Designing a minibinder against an RNA-binding domain-containing protein from Pyrobaculum

Target sequence: MRVEAVVEVRLTEDKNKVLKALENVFTPTSIEERRGDTGVVLVATCDGSECLEKMRGAIWRQGIQDAARGVISRGIVGEDTVVFSINKQAAYVGVVSFVTEPGESPLGPITFTVRTRDVRQFLDWLAPRTYRGKVYYQAPPPD

Starting binder sequence: SNLRVLKDLVRDIVRDYKNPRVEFFTSGDKENAAAVIDFPDEGLQALISIAGDEVNLIAFRQGRPPRSRELKFSIAEVRRHTRKFLRLLERL

Here is the predicted structure of the unmutated complex.
Amino acid sequence: MRVEAVVEVRLTEDKNKVLKALENVFTPTSIEERRGDTGVVLVATCDGSECLEKMRGAIWRQGIQDAARGVISRGIVGEDTVVFSINKQAAYVGVVSFVTEPGESPLGPITFTVRTRDVRQFLDWLAPRTYRGKVYYQAPPPD
Amino acid sequence: SNLRVLKDLVRDIVRDYKNPRVEFFTSGDKENAAAVIDFPDEGLQALISIAGDEVNLIAFRQGRPPRSRELKFSIAEVRRHTRKFLRLLERL
Repeated sequence: MRVEAVVEVRLTEDKNKVLKALENVFTPTSIEERRGDTGVVLVATCDGSECLEKMRGAIWRQGIQDAARGVISRGIVGEDTVVFSINKQAAYVGVVSFVTEPGESPLGPITFTVRTRDVRQFLDWLAPRTYRGKVYYQAPPPD
Repeated sequence: SNLRVLKDLVRDIVRDYKNPRVEFFTSGDKENAAAVIDFPDEGLQALISIAGDEVNLIAFRQGRPPRSRELKFSIAEVRRHTRKFLRLLERL
């Protein structure tokens, strides 16, 4: 499993606060800075499911597994790739809030691209279905 | 400006809370803005985002079970949805 997170640091933003937002939900092993039209773009990467343990923890702590599964499932591309976005300012306080429409995030979103052999196992691990607010099956970490 | 609308919303939301901690984020033209609010005495956090004509209100309380609520609406509806959000904060 390979995860890429892309986030803009706008000219009006503090890069350290954008990094905090990212690191509250993701554990990168590499961060590359690229020049963008309106500021710096951070491209963060990590291999393995450990990259998203913080995000999984936030989703479960917030009780939003069913909503997360719905949004993330719509980001499936082909057989091995999932793309989804979250609100950067929510991430800054450790809260996951999904961005579903272009332009919805005021200063740009954090966009994740996940490559995995088993997208269904990834979904079941990150955002299992609930019944009456409870999780009844916990999938093993995807590869 | 949407920053002005945001500041007015924040003032209304924090009015009855003892120790709110507020941080603002804005674009250069102040038409895209967000506020993050910590209510440390209540264990609550709130986010208010304005992008174009869309407003997003998010509340989160730490605990067992954890609770969160999110409202999305147009900026023209801000007064009606602010009262709804205040009621949600009281019950969260």

All structures here are computer models, and every effect on binding is predicted from them rather than measured.

1. The first variant is p.Asn32Arg + p.Pro65Gly. Both are binder loop positions: Asn32 rests against the target's Pro106, and Pro65 has no steady contact. Predicted affinity rises, and this variant becomes the reference, the design on which further replacements are made. Arg32 still packs on Pro106, despite nearing the like-charged target Arg10, while Gly65 stays clear of the target. The contacts do not explain the gain or show which replacement supplies it.

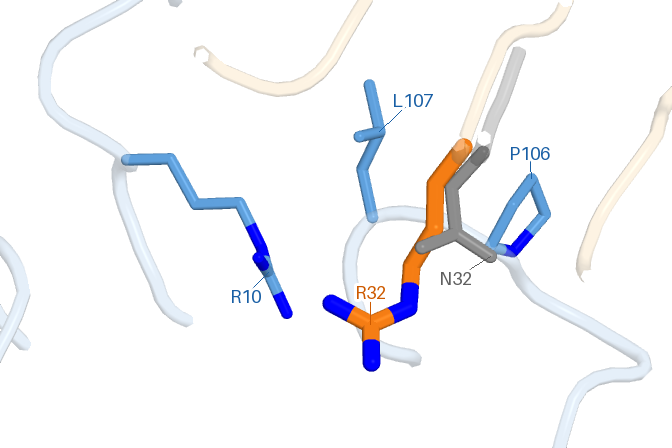
p.Asn32Arg near target Arg10, Pro106 and Leu107, with the old side chain in gray, the new one in orange and target residues in blue. Only one of the repeated predictions is pictured each time, with dashes for its possible hydrogen bonds; the text counts only contacts that most of the models share.

2. Next comes p.Glu23Gln + p.Val36Thr + p.Lys72Glu, all on strands. Glu23 forms a salt bridge with target Lys17 and both hydrogen-bonds to and packs against target Tyr92. Val36 contacts the target's Gln89 and Val93, and Lys72 pairs with its Glu104. Predicted affinity falls sharply, and the reference stands. No reliable binding mode emerges. Neutralizing one charge, reversing another and making a hydrophobic contact polar could each contribute.

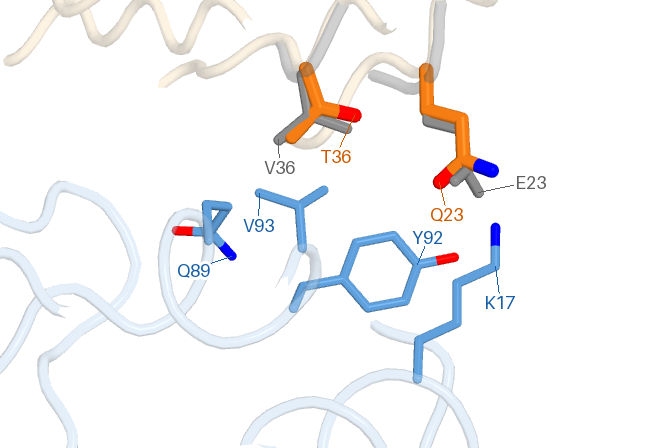
p.Glu23Gln and p.Val36Thr laid onto the earlier design's pose, beside target Lys17, Gln89, Tyr92 and Val93.

3. In p.Arg32Gln + p.Ala34Gly + p.Val36Ala, every side chain shrinks. Arg32 lies on target Pro106, while Ala34 and Val36, on the second strand, cover target Gln89, with Val36 also reaching target Val93. A large fall in predicted affinity rules the variant out. It cannot be placed confidently on the target, perhaps because packing surface is lost and glycine loosens the strand.

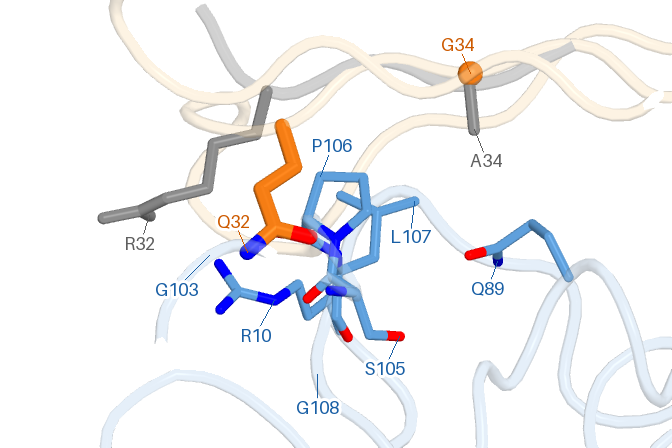
p.Arg32Gln and p.Ala34Gly superimposed on the earlier design's pose, near target Arg10, Gln89 and Pro106.

4. The replacement p.Asn56Phe alters a fourth-strand residue that has no lasting contact with the target. Predicted affinity rises, and Phe56 joins the reference. The ring packs against target Glu104. A broad aromatic face can lie along the nonpolar part of a glutamate side chain, so it probably covers surface that the shorter asparagine leaves unused.

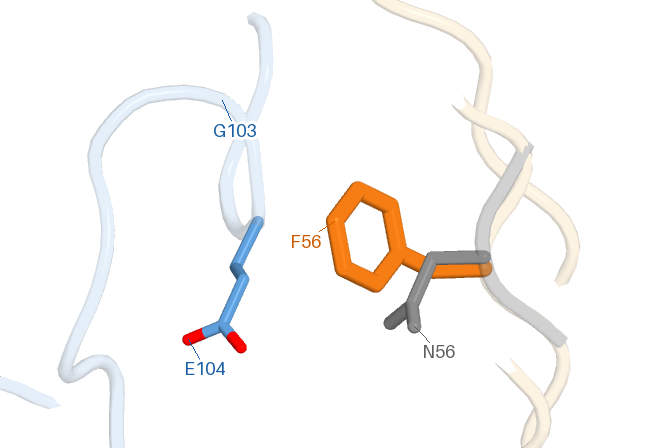
p.Asn56Phe next to target Gly103 and Glu104.

5. The pair p.Phe56Val + p.Ile58Gln changes that same strand, where Phe56 lies on target Glu104 and Ile58 only grazes target Ser97. Here predicted affinity falls steeply, so the reference keeps both residues. The bound arrangement becomes uncertain. Valine probably lacks the ring's reach, although the glutamine may also contribute.

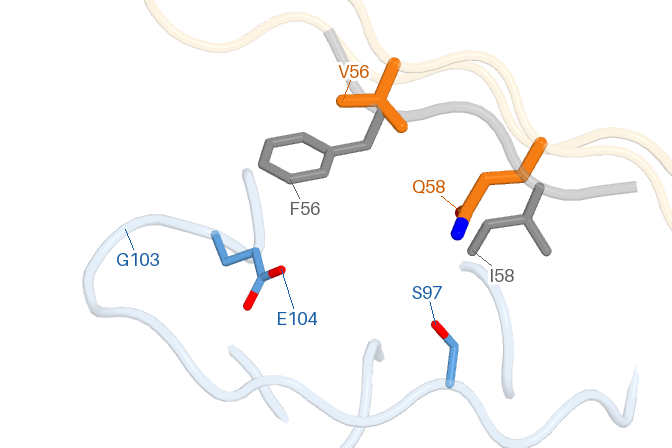
p.Phe56Val and p.Ile58Gln with target Ser97, Gly103 and Glu104.

6. Consider p.Glu23Tyr + p.Ala33Met. Glu23 engages the target's Lys17 and Tyr92, and Ala33, on the second strand, brushes its Pro106. The variant is set aside after a large fall in predicted affinity. No dependable complex is obtained. As in variant 2, the acid facing Lys17 is gone, which suggests that it matters, but neither variant changes it alone.

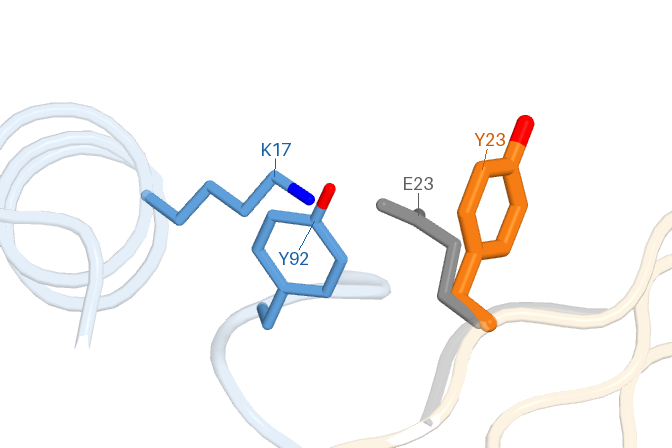
p.Glu23Tyr laid onto the earlier design's pose, facing target Lys17 and Tyr92.

7. With p.Ser27Ala + p.Ser49Trp, two serines are replaced. Loop residue Ser27 lightly touches target Arg10, Thr12 and Leu107, and Ser49, on the third strand, sits against target Pro106. Predicted affinity falls far below that of the reference, which is retained. The model finds no convincing placement. Tryptophan may be too large for the space beside Pro106, though the alanine's effect is not separated.

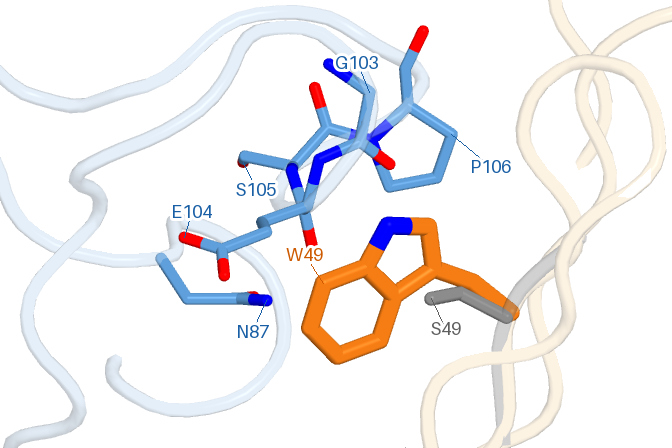
p.Ser49Trp overlaid on the earlier design's pose, among target Asn87, Glu104 and Pro106.

8. The variant p.Lys7Glu + p.Val78Ala changes the binder's first and second helices, at positions without steady target contact. Predicted affinity rises, and both replacements are carried forward. Neither new residue engages the target, and binder Ala34 loses its packing on target Gln89. An effect on the binder's fold or overall charge is possible, but the contacts offer no explanation.

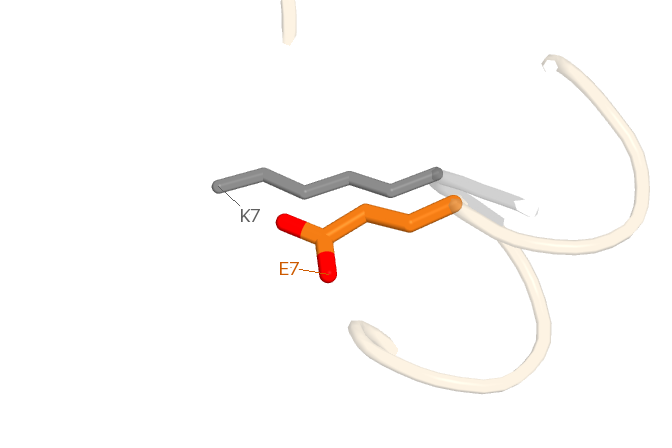
p.Lys7Glu, with no target residue close enough to be drawn.

9. Now take p.Thr26Pro + p.Phe60Ile + p.Pro66Gly. Thr26, on the first strand, makes a backbone hydrogen bond to target Thr12. Phe60, on the fourth, packs on target Val95, and loop residue Pro66 meets target Arg61. Predicted affinity falls heavily, and none is kept. The hydrogen bond and the Val95 contact survive, while Gly66 only skims target Arg61 and Gln62. Even a new salt bridge from binder Asp29 to target Arg10 does not compensate. Backbone strain from Pro26 or the loss of the aromatic ring may be responsible.

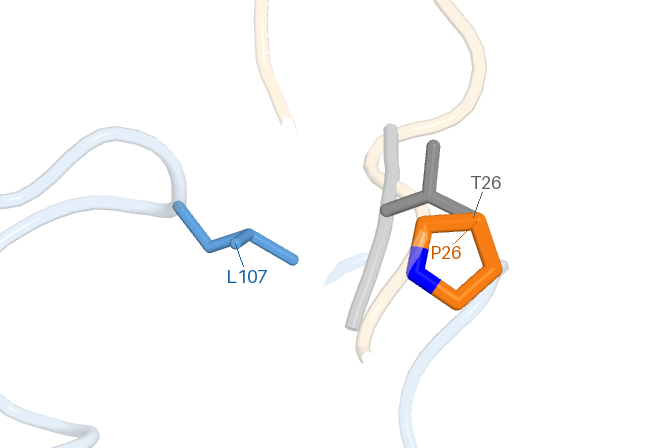
p.Thr26Pro near target Leu107.

10. In p.Ala51Arg, the original third-strand alanine just reaches target Gly103 and Pro106. Predicted affinity falls, so Ala51 stays. Arginine packs on both target residues, and binder Ala34 regains target Gln89. More contact is therefore no guarantee of improvement: confining a long, charged side chain without a salt-bridge partner may cost more than its packing returns.

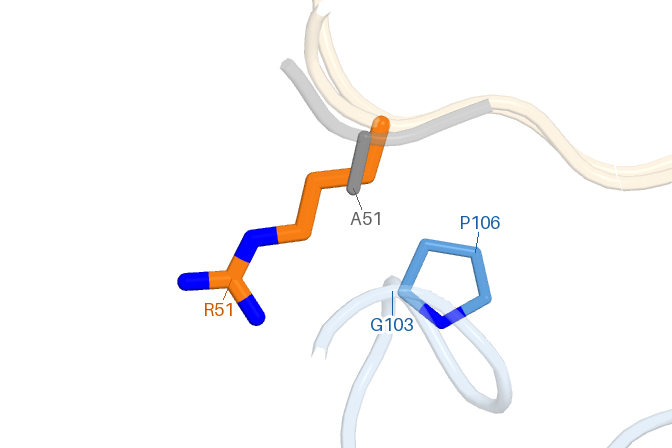
p.Ala51Arg against target Gly103 and Pro106.

11. The next pair is p.Arg32Gln + p.Phe60Pro. Arg32 lies on the target's Pro106 near its Arg10, and Phe60 covers its Val95. The result is a steep fall in predicted affinity, leaving the reference unchanged. Gln32 trades the like-charge encounter for a hydrogen bond to Arg10, and both packing contacts persist. Proline is the likelier culprit, since it lacks the backbone NH used in strand pairing, but it is not tested alone.

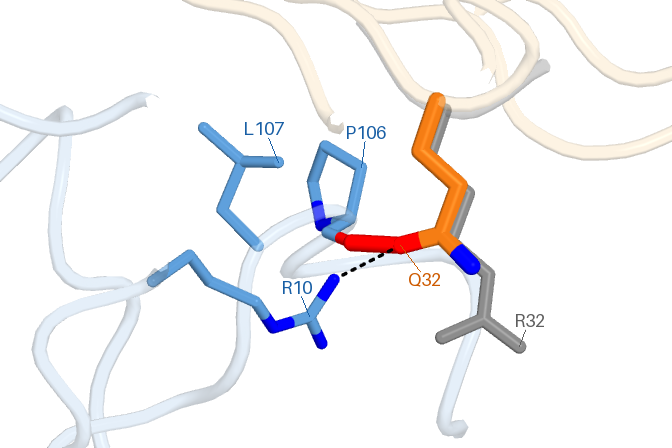
p.Arg32Gln beside target Arg10, Pro106 and Leu107.

12. The single replacement p.Gln45Glu puts a charge on a third-strand residue in slight contact with target Val93. Predicted affinity falls, and Gln45 is retained. Glu45 makes the same faint contact, while elsewhere binder Pro66 gains target Gln62 and binder Phe56 loses target Glu104. A carboxylate is harder to strip of water than an amide, which may disfavor it beside a hydrophobic valine.

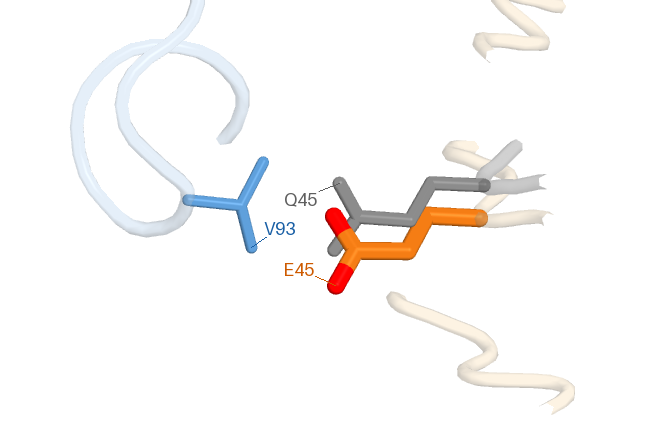
p.Gln45Glu next to target Val93.

13. With p.Phe56Leu, the ring on target Glu104 gives way to a branched hydrophobic side chain. Predicted affinity falls markedly, and the reference holds. Leu56 only grazes target Asn87 and Glu104, and added packing by binder residues 34, 51 and 60 does not make up for it. Hydrophobicity alone seems insufficient here; the size and flat shape of phenylalanine probably matter.

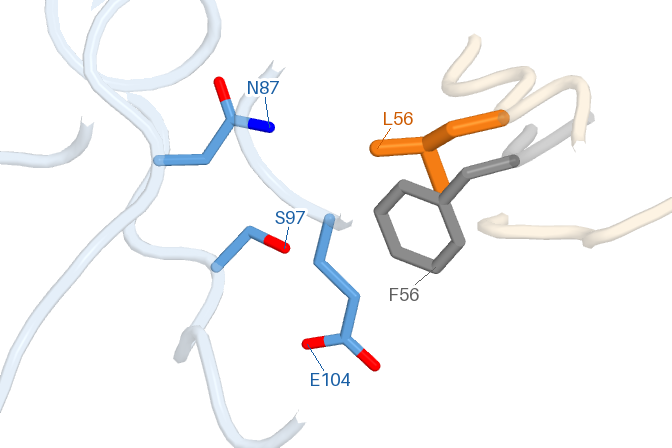
p.Phe56Leu with target Asn87, Ser97 and Glu104.

14. In p.Arg32Lys + p.Ile50Arg, both original residues border target Pro106, Arg32 firmly and third-strand Ile50 faintly. Predicted affinity falls a long way, so neither replacement is adopted. Their contacts hardly change, but binder Val36 leaves target Val93 as Gln45 packs on it, and binder Glu70 loses a hydrogen bond to target Ser97. Since strand side chains alternate sides, position 50 may point into the binder's core, where arginine would be disruptive.

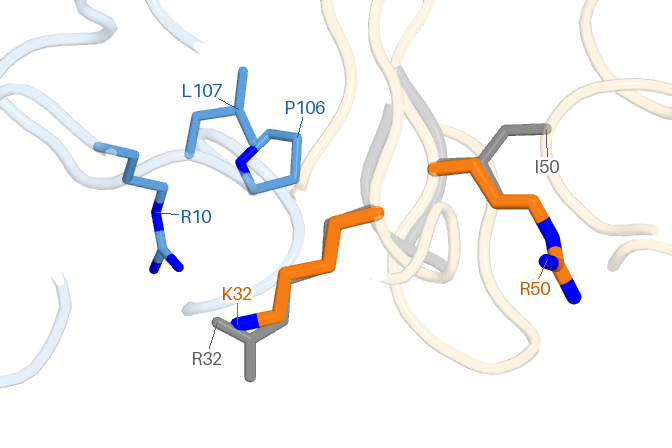
p.Arg32Lys and p.Ile50Arg near target Arg10, Pro106 and Leu107.

15. The variant p.Phe56Lys places a positive charge where the ring packs on target Glu104. Again there is a large fall in predicted affinity, and Phe56 remains. No trustworthy complex is modelled. An opposite charge nearby evidently does not ensure a useful salt bridge. Together with the asparagine, valine and leucine results, this suggests that the site favors broad aromatic packing.

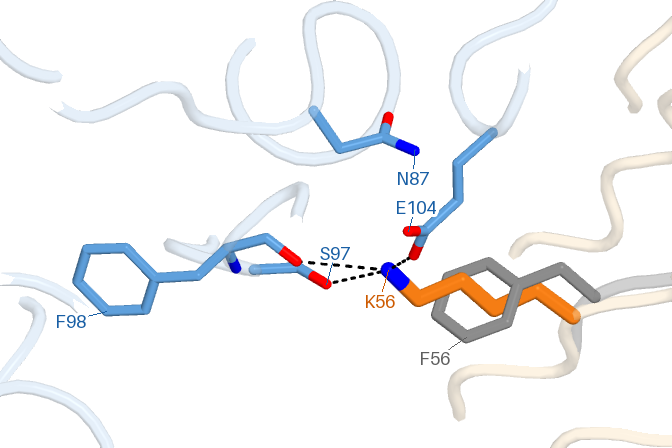
p.Phe56Lys among target Asn87, Ser97, Phe98 and Glu104.

16. The pair p.Thr26Pro + p.Gly63Arg alters the residue whose backbone bonds to target Thr12, and a loop glycine with no steady contact. Predicted affinity falls sharply, and the variant is discarded. The hydrogen bond persists, binder Ser27 settles on target Leu107, and Arg63 finds no partner. The contacts do not account for the loss. Pro26, shared with variant 9, may strain its strand, or the loop may need glycine's flexibility.

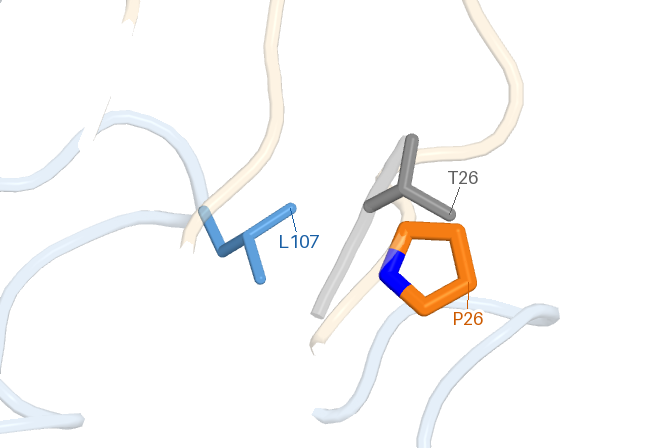
p.Thr26Pro with target Leu107.

17. Next is p.Ala33Met + p.Pro66Ile. Ala33 lightly contacts target Pro106, and Pro66 rests on target Arg61. The reference survives, as predicted affinity falls steeply. Met33 gains no packing, and Ile66 shifts to target Gln62. Binder Ala51 gains target Gly103, but Val36 loses target Val93 and Glu70 approaches the like-charged target Glu104. Methionine, also present in variant 6, may crowd the binder's interior, though neither replacement is isolated.

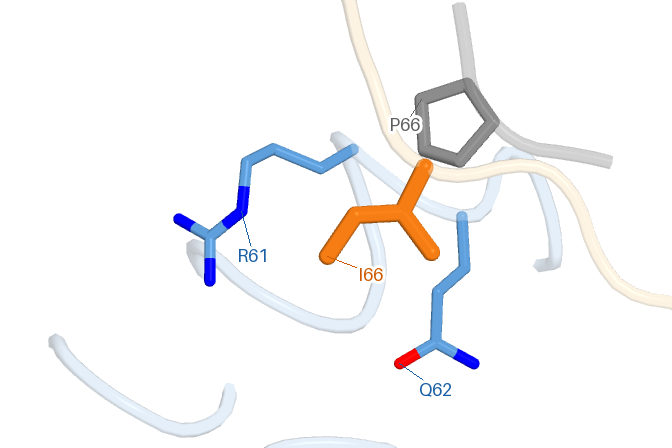
p.Pro66Ile beside target Arg61 and Gln62.

18. In p.Ser49Ile, the small polar residue against target Pro106 becomes larger and branched. This alone brings a large fall in predicted affinity, so Ser49 stays. As with tryptophan in variant 7, the binder has no well-defined placement. Both results suggest a tight site, and the serine hydroxyl may also be needed.

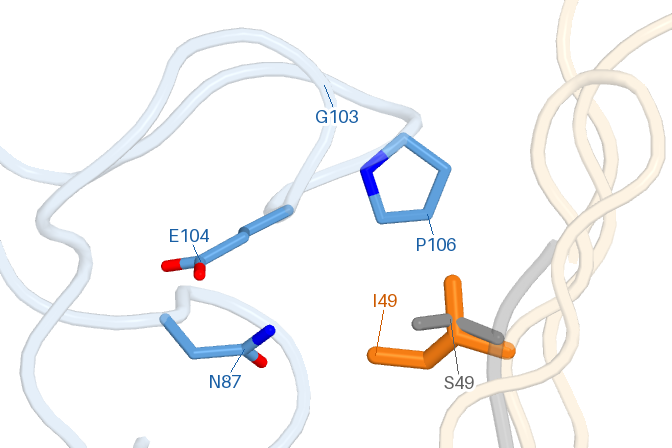
p.Ser49Ile among target Asn87, Gly103, Glu104 and Pro106.

19. The variant p.Gly28Glu + p.Ile58Lys + p.Pro66Ala changes a loop glycine that brushes target Thr12, a strand isoleucine that skims target Asn87, Ala90 and Ser97, and the proline on target Arg61. Predicted affinity rises, and this becomes the reference. Glu28 forms a salt bridge with target Arg10 and packs on Thr12. Lys58 hydrogen-bonds to Ser97, which binder Glu70 releases, and pairs with target Glu104. Ala66 only grazes target Gln62, while binder Ala34 and Val36 gain packing on target Gln89. The complementary charges plausibly drive the gain, but the replacements cannot be credited separately.

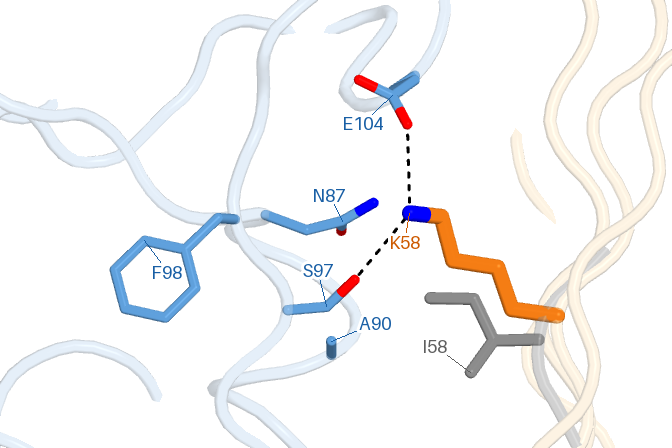
p.Ile58Lys with target Asn87, Ala90, Ser97 and Glu104.

The best design overall is variant 19, carrying p.Lys7Glu + p.Gly28Glu + p.Asn32Arg + p.Asn56Phe + p.Ile58Lys + p.Pro65Gly + p.Pro66Ala + p.Val78Ala. Its interface is modelled with confidence, and its predicted affinity is far above that of the starting design.

Final binder sequence: SNLRVLEDLVRDIVRDYKNPRVEFFTSEDKERAAAVIDFPDEGLQALISIAGDEVFLKAFRQGRGARSRELKFSIAEARRHTRKFLRLLERL

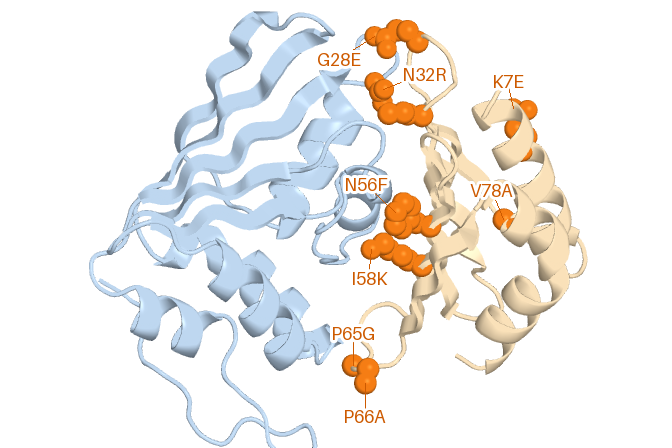
The whole final complex, with the target in pale blue, the binder in pale orange and side chains that differ from the start as orange spheres.

For this target, the predictions favor a binder sheet with a hydrophobic center: Phe25, Ala34, Val36 and Leu47 over the target's Gln89, Ala90, Tyr92 and Val93, and Phe60 on its Val95. Neutral Gln45 suits the position beside target Val93. The clearest preferences, from single replacements, are for an aromatic ring at binder position 56, against target Glu101, Gly103 and Glu104, and for small residues at 49 and 51, near target Pro106. In the final model Ser49 also hydrogen-bonds to the backbone of target Glu104, and Arg32 to that of Pro106.

Around this center, the predictions favor complementary charges, though these are only tested in combination. Binder Glu23 and Glu28 meet target Lys17 and Arg10, and binder Lys58 and Lys72 meet target Glu104 and Glu101. The backbone of binder Thr26 adds a hydrogen bond to target Thr12. The predictions argue against bulk at 49 or 51, an acid at 45, and leucine or lysine at 56. Less directly, they also discourage prolines in the strands, methionine at 33, arginine at 50, and loss of the acid at 23 or the valine at 36.